# Nanobody design against Rhodococcus uroporphyrin-III C-methyltransferase

The starting design is a 123-residue nanobody that meets uroporphyrin-III C-methyltransferase from Rhodococcus with all three CDRs and part of its framework. All structures and binding effects described here are computed, and nothing has been measured.

Target, possibly one domain of the enzyme: MGPIELVRAYDARGTKKTSPTFLVDRLWPRGIAKADLDCDAWIKEVAPSTQLRTWFGHQADRFPEFRTRYLQELDTNRAAAQPIVEAARNGTVVLLYSAKDLEHNQAVVLREWISNQF

Starting binder: QVQLQESGGGLVQPGGSLRLSCAASGDLSDVLYTGWYRQAPGHQRELVAVKFSKGFEVYTESVKGRFTISRDNARKMVYLQMNSLKPEDTAVYYCNAYLLLTIGGEPYTESYWGQGTQVTVSS

Here is the predicted structure of the unmutated complex.
Amino acid sequence: MGPIELVRAYDARGTKKTSPTFLVDRLWPRGIAKADLDCDAWIKEVAPSTQLRTWFGHQADRFPEFRTRYLQELDTNRAAAQPIVEAARNGTVVLLYSAKDLEHNQAVVLREWISNQF
Amino acid sequence: QVQLQESGGGLVQPGGSLRLSCAASGDLSDVLYTGWYRQAPGHQRELVAVKFSKGFEVYTESVKGRFTISRDNARKMVYLQMNSLKPEDTAVYYCNAYLLLTIGGEPYTESYWGQGTQVTVSS
């Protein structure tokens, strides 16, 4: 399994990808044109459910419970993540996300989940 | 709208080969990837092979080296060449296309599936 890099979509805007790259937000990042985000797929089905995302509300003190619930969502919808899992098996993968908190976001949890599939 | 129609499934002996075909209709200009998934009774649908429009291919480990995905954009066809077939490959195989579209200037995705074609590997 190759490294799984987490990059904010706003930091990737206008740059050329060098690895398989996936947007893993449920909503398209505000203010980024489709042409300005170089990715192989937007796989919004892998993102937390709307209910979980709304409950989390970017509240860092809720992150431990958010992680537990999101891991359970991923286990019940494994098919959505499979393109990313198989790409990670073969080399470096980039996950794009829009959250400002670099440590308490869904991409951190998704990386953990993907790593456990090997 | 996109419609997908699979063909080429059937009964084959272990060690044999099959080629699955998927005919697509509709507008494919915004496709992000096309691929094949399969589902055996009692199991979740699983990825077999996916070809991304930007050139990457991925395969599930159990088919790597035996299966090859290919795409003919001019004919709107997706193929899965399946060699050295094993009983464990027995499943319904589904063609899939995943698109990034826009509505009112806003991006959204759509996933399209065929009805499936049965592949049975049995001696």

Numbering is sequential along each chain, not by an antibody scheme. The binder's CDR3 lies against target W28, K34 and W42, while CDR1 reaches K34 and A41. CDR2 covers target P20, F22 and the loop around D40, and joins the framework along the helix from Q82 to N90. Each variant is built on and compared with the template, the best design so far.

Variant 1. P107G in CDR3 ranks level with the template. The proline packs on target W28, whereas glycine only grazes W42 and K44. The ring's contact appears dispensable, but removing it brings no advantage, and the template stays.

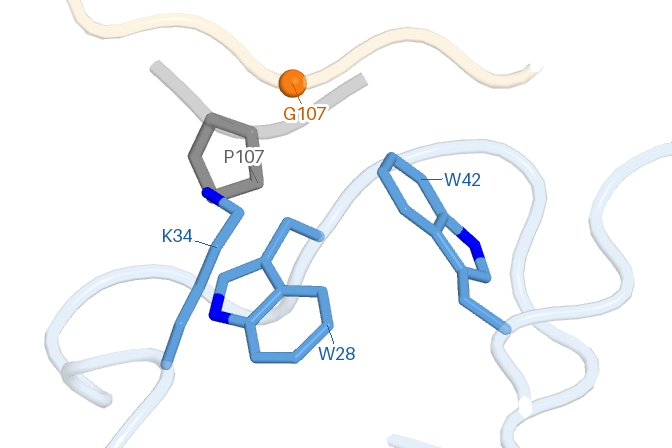
P107G near target W28, K34 and W42, with the old side chain gray, the new one orange and target residues blue. Only one of the repeated predictions is pictured each time, with dashes for its possible hydrogen bonds; the description keeps to bonds found in a majority of the models.

Variant 2. F56M with V58A, both in CDR2, is predicted to weaken binding and is dropped. Methionine keeps target P20 and reaches A87 but gives up the phenylalanine's contacts with S19 and D40. Alanine keeps E86 and loses A87. Less complete packing is a plausible cause, though neither substitution can be blamed individually.

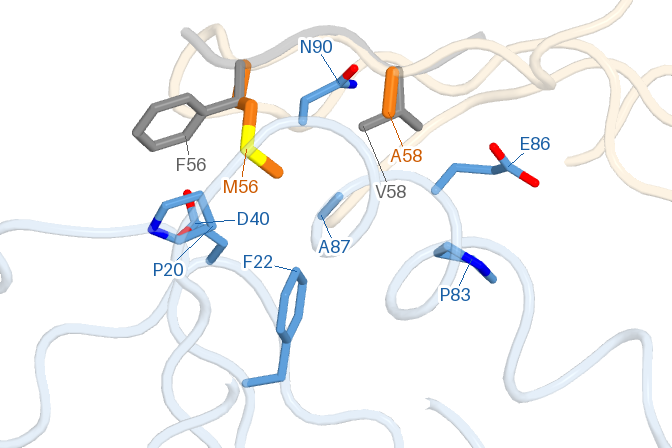
F56M and V58A with target P20, F22, D40 and helix residues including E86 and A87.

Variant 3. Y98F in CDR3 ranks far worse and is rejected. The tyrosine hydrogen-bonds to the backbone of target W42 and to E45, while phenylalanine simply rests against W42. Since only a hydroxyl is removed, the result suggests that this spot needs a polar group to pair with the exposed loop backbone.

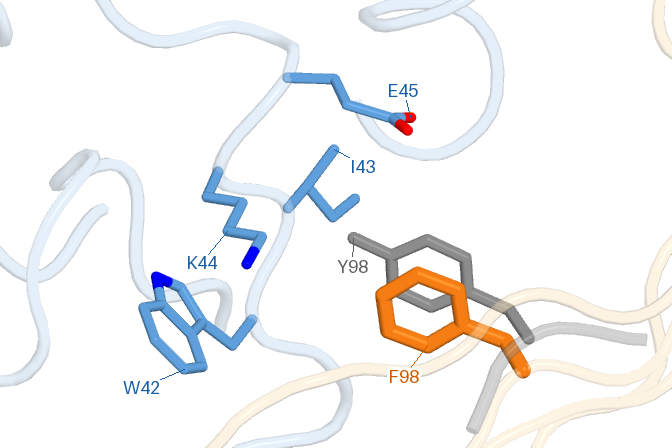
Y98F beside target W42, I43, K44 and E45.

Variant 4. Combining D30N in CDR1 with P107G leaves the prediction essentially unchanged. Neutral asparagine loses the aspartate's salt bridge to target K34, and glycine again leaves W28. The bridge seems to add little, perhaps because water competes well for surface charges. Neither substitution is kept.

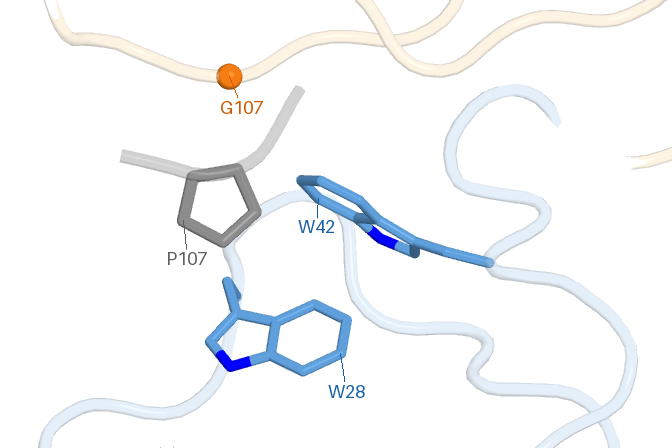
P107G with target W28 and W42.

Variant 5. With F56S, the design comes out far behind in the prediction. The phenylalanine lies across target S19, P20 and D40, but serine scarcely reaches D40. Aromatic rings pack well against proline, and losing that broad surface probably explains the cost. F56 stays.

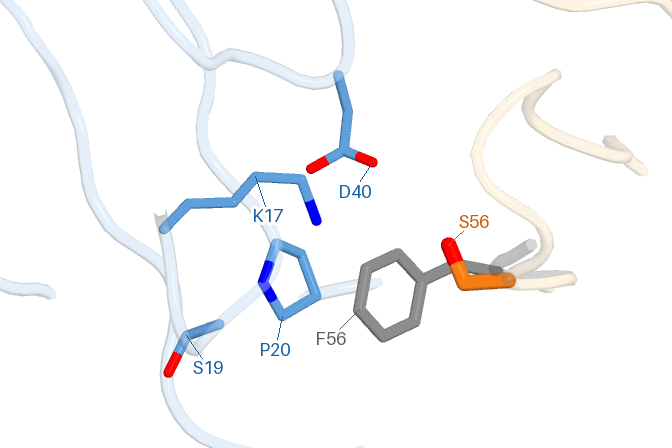
F56S facing target K17, S19, P20 and D40.

Variant 6. L32M in CDR1 together with T109D in CDR3 ranks better and becomes the template. Position 32 shifts its packing from target A41 to D40. The new aspartate keeps the threonine's contact with W42 and adds a salt bridge to K44, while binder Y98 loses its hydrogen bond to E45. This variant alone cannot show which substitution helps.

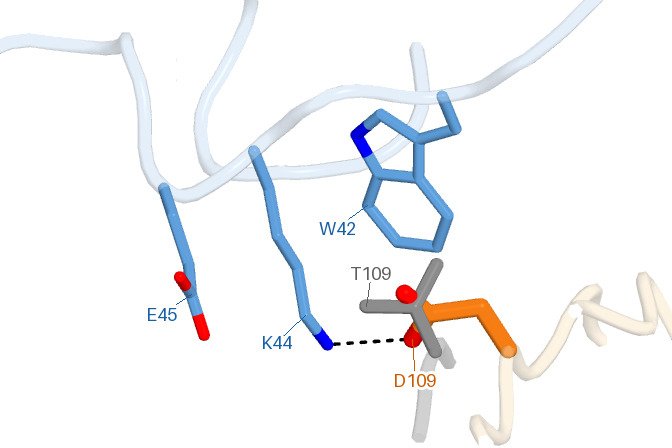
T109D beside target W42, K44 and E45.

Variant 7. The reversion D109T is predicted to strengthen binding and is carried forward. Threonine packs on target W42 without the K44 salt bridge. Binder Y98 regains its bond to E45, and M32 now touches A41 as well. Aspartate may have been a poor neighbor for the tryptophan ring and acidic E45. The new template differs from the start only by L32M, so the earlier gain belongs to methionine, whose flexible chain may fit this loop better.

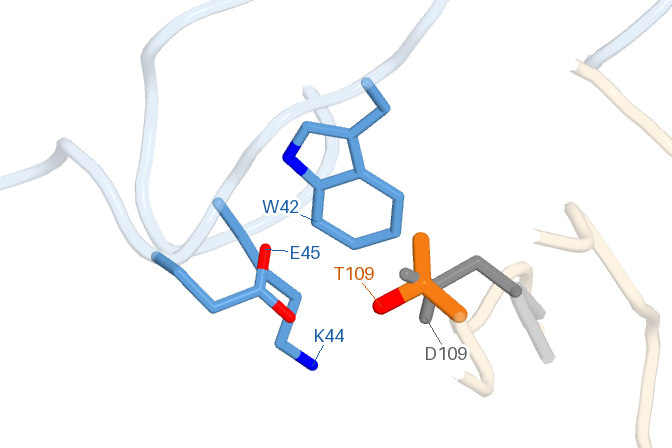
D109T beside target W42, K44 and E45.

Variant 8. Pairing F56K with L100D in CDR3 ranks far worse, and both are discarded. Lysine barely reaches target P20 and D40, where the ring was seated. The leucine packed on W28, K34 and W42 and hydrogen-bonded to K34 through its backbone. Aspartate abandons the tryptophans and forms a salt bridge to K34, while binder D30 loses its own. Both substitutions put charge in place of hydrophobic packing, and either could drive the loss.

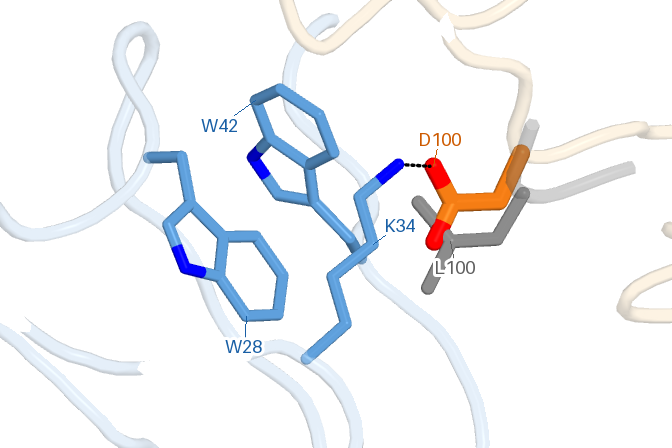
L100D among target W28, K34 and W42.

Variant 9. Y59M in CDR2 makes no appreciable difference to the ranking. Tyrosine and methionine alike only brush target E86, so the position appears peripheral. The template keeps Y59.

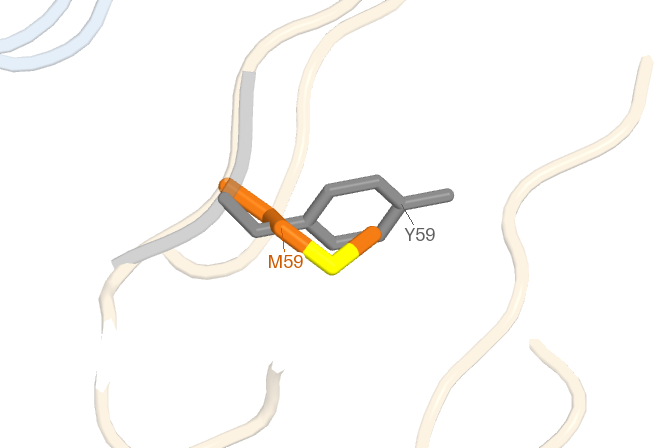
Y59M, with no target residue close enough to be drawn.

Variant 10. K54A in CDR2 with T102Q in CDR3 comes out about even in the prediction and is not adopted. Alanine forfeits the lysine's packing on target K17, salt bridge to D38 and hydrogen bond to the C39 backbone. Glutamine packs on K34, which threonine hardly touched, and hydrogen-bonds to its backbone. The changes may offset each other, or both may matter little.

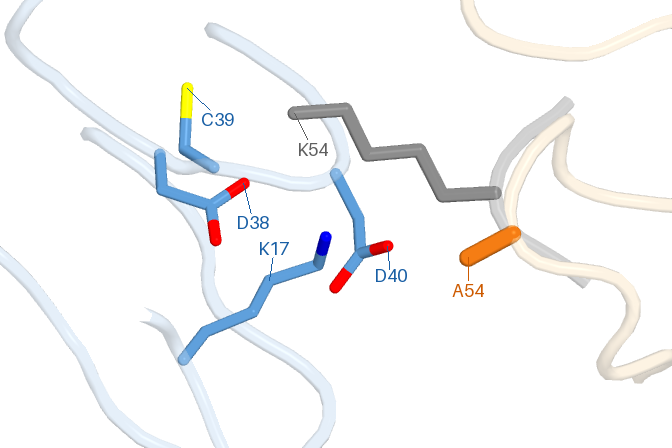
K54A near target K17, D38, C39 and D40.

Variant 11. L100F comes out ahead in the prediction and becomes the template. Like leucine, phenylalanine packs on target W28, K34 and W42, although the backbone hydrogen bond to K34 disappears. Elsewhere, binder M32 moves from D40 to W42, Y33 gains P83, F52 gains A41, and Y98 again loses its bond to E45. The larger ring probably fills the space between the tryptophans and the lysine's hydrocarbon stem more fully.

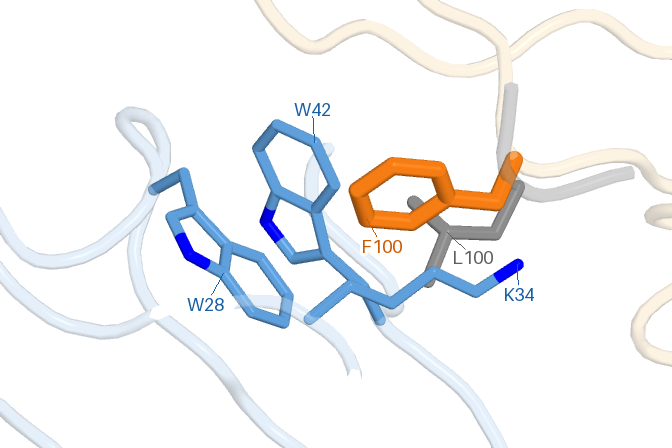
L100F among target W28, K34 and W42.

Variant 12. D30G ranks about the same as the template, which is retained. Glycine removes the salt bridge to target K34 and puts nothing in its place. Tested alone, that charge pair again looks dispensable.

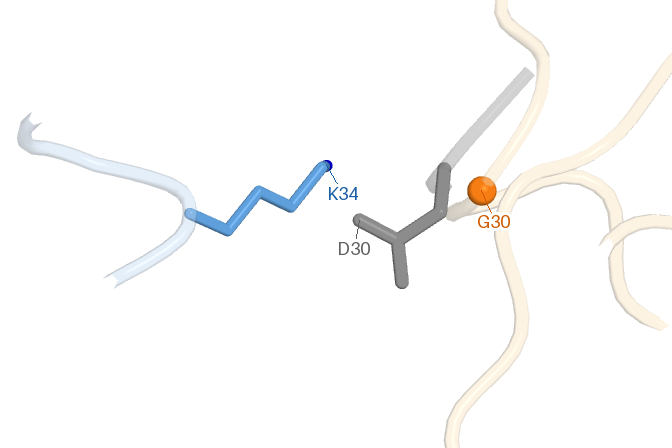
D30G near target K34.

Variant 13. Predicted binding is essentially unaffected by T102I. Neither threonine nor isoleucine holds a steady contact with the target, so the added hydrocarbon appears to have nothing to pack against. T102 remains.

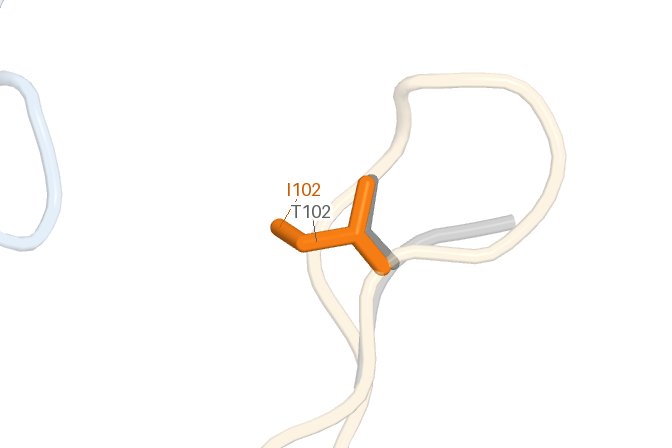
T102I, with no target residue close enough to be drawn.

Variant 14. D30G and T102I together also rank alongside the template. The salt bridge to target K34 is lost and position 102 stays clear of the target, just as when each is changed separately. The pair is not kept.

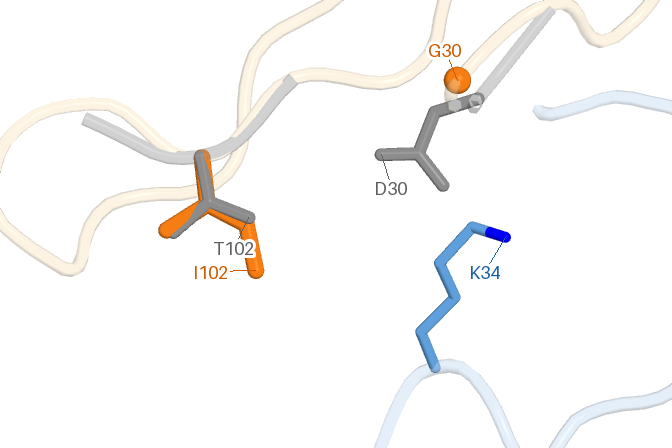
D30G and T102I, with target K34.

Variant 15. Y33R in CDR1 with V58I falls far behind in the prediction and is rejected. In the template, the tyrosine packs on target A41 and P83, and the valine on E86 and A87. The variant yields no reliable binding arrangement, so its contacts cannot explain the result. Arginine may suit that nonpolar patch poorly, or isoleucine may crowd the helix, but both are conjectures.

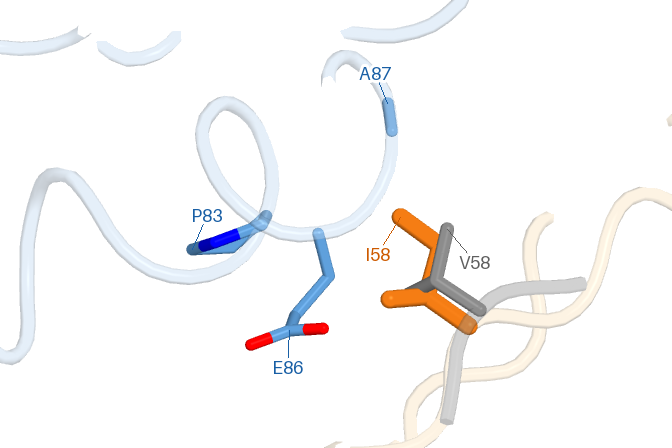
V58I near target P83, E86 and A87.

Variant 16. D30S with V58P is predicted to weaken binding greatly, and the template stands. Serine loses the salt bridge to target K34, while proline keeps E86 but loses A87. Other replacements of D30 are tolerated, which makes proline the likelier cause, possibly through backbone distortion as well as lost packing. It is not tested alone, however.

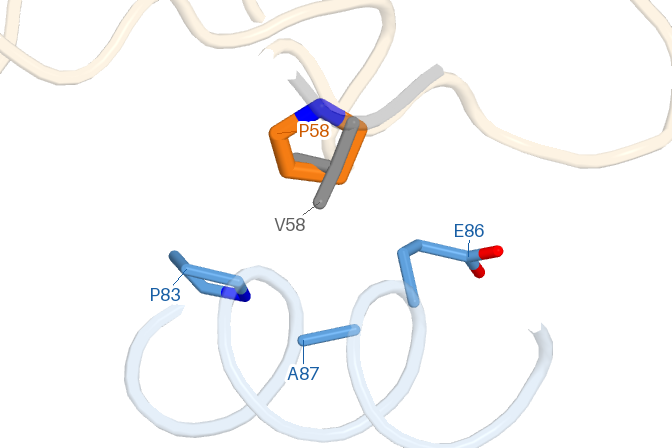
V58P against target P83, E86 and A87.

Variant 17. L28I in CDR1 with L101I in CDR3 ranks no differently to speak of. Neither position makes lasting contact with the target before or after. Binder F56 trades target F22 and D40 for A87 without evident consequence, and the template is unchanged.

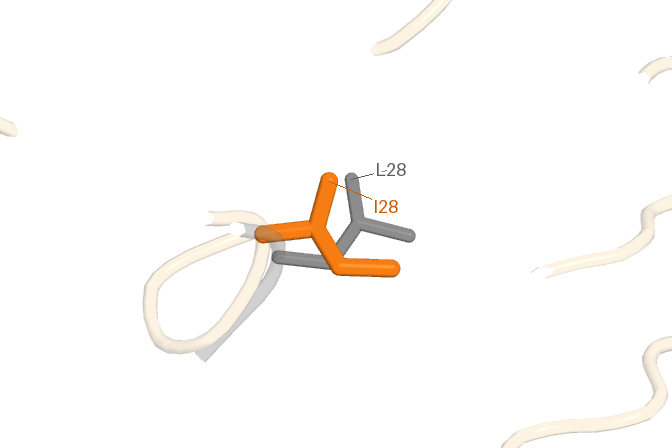
L28I, with no target residue close enough to be drawn.

The best design is variant 11, carrying L32M and L100F. It ranks far better than the start, and its interface is predicted with confidence.

Final binder: QVQLQESGGGLVQPGGSLRLSCAASGDLSDVMYTGWYRQAPGHQRELVAVKFSKGFEVYTESVKGRFTISRDNARKMVYLQMNSLKPEDTAVYYCNAYLFLTIGGEPYTESYWGQGTQVTVSS

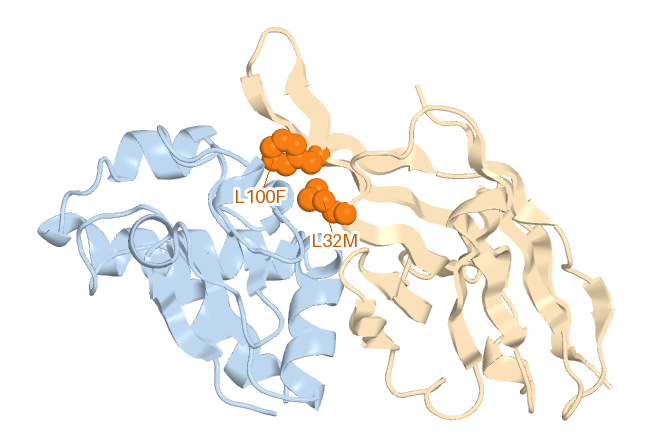
The final complex, with the target pale blue, the binder pale orange and the side chains that differ from the start as orange spheres.

Against this target, the predictions favor close hydrophobic packing around a well-placed hydrogen bond. They prefer phenylalanine to leucine at binder position 100, among target W28, K34 and W42, and methionine to leucine at 32, against A41 and W42. They also favor tyrosine at 98, whose hydroxyl reaches the W42 backbone, and phenylalanine at 56, over P20 and D40. Binder Y33 and V58 are sensible to preserve, although the evidence comes only from paired substitutions.

Salt bridges appear less valuable: the one from binder D30 to target K34 is expendable, and threonine at 109 outranks an aspartate paired with K44. Binder positions 28, 59, 101, 102 and 107 tolerate the substitutions tried. The predictions argue against removing the hydroxyl at 98 or the ring at 56 and, less certainly, against charge at 33 or 100 and proline at 58.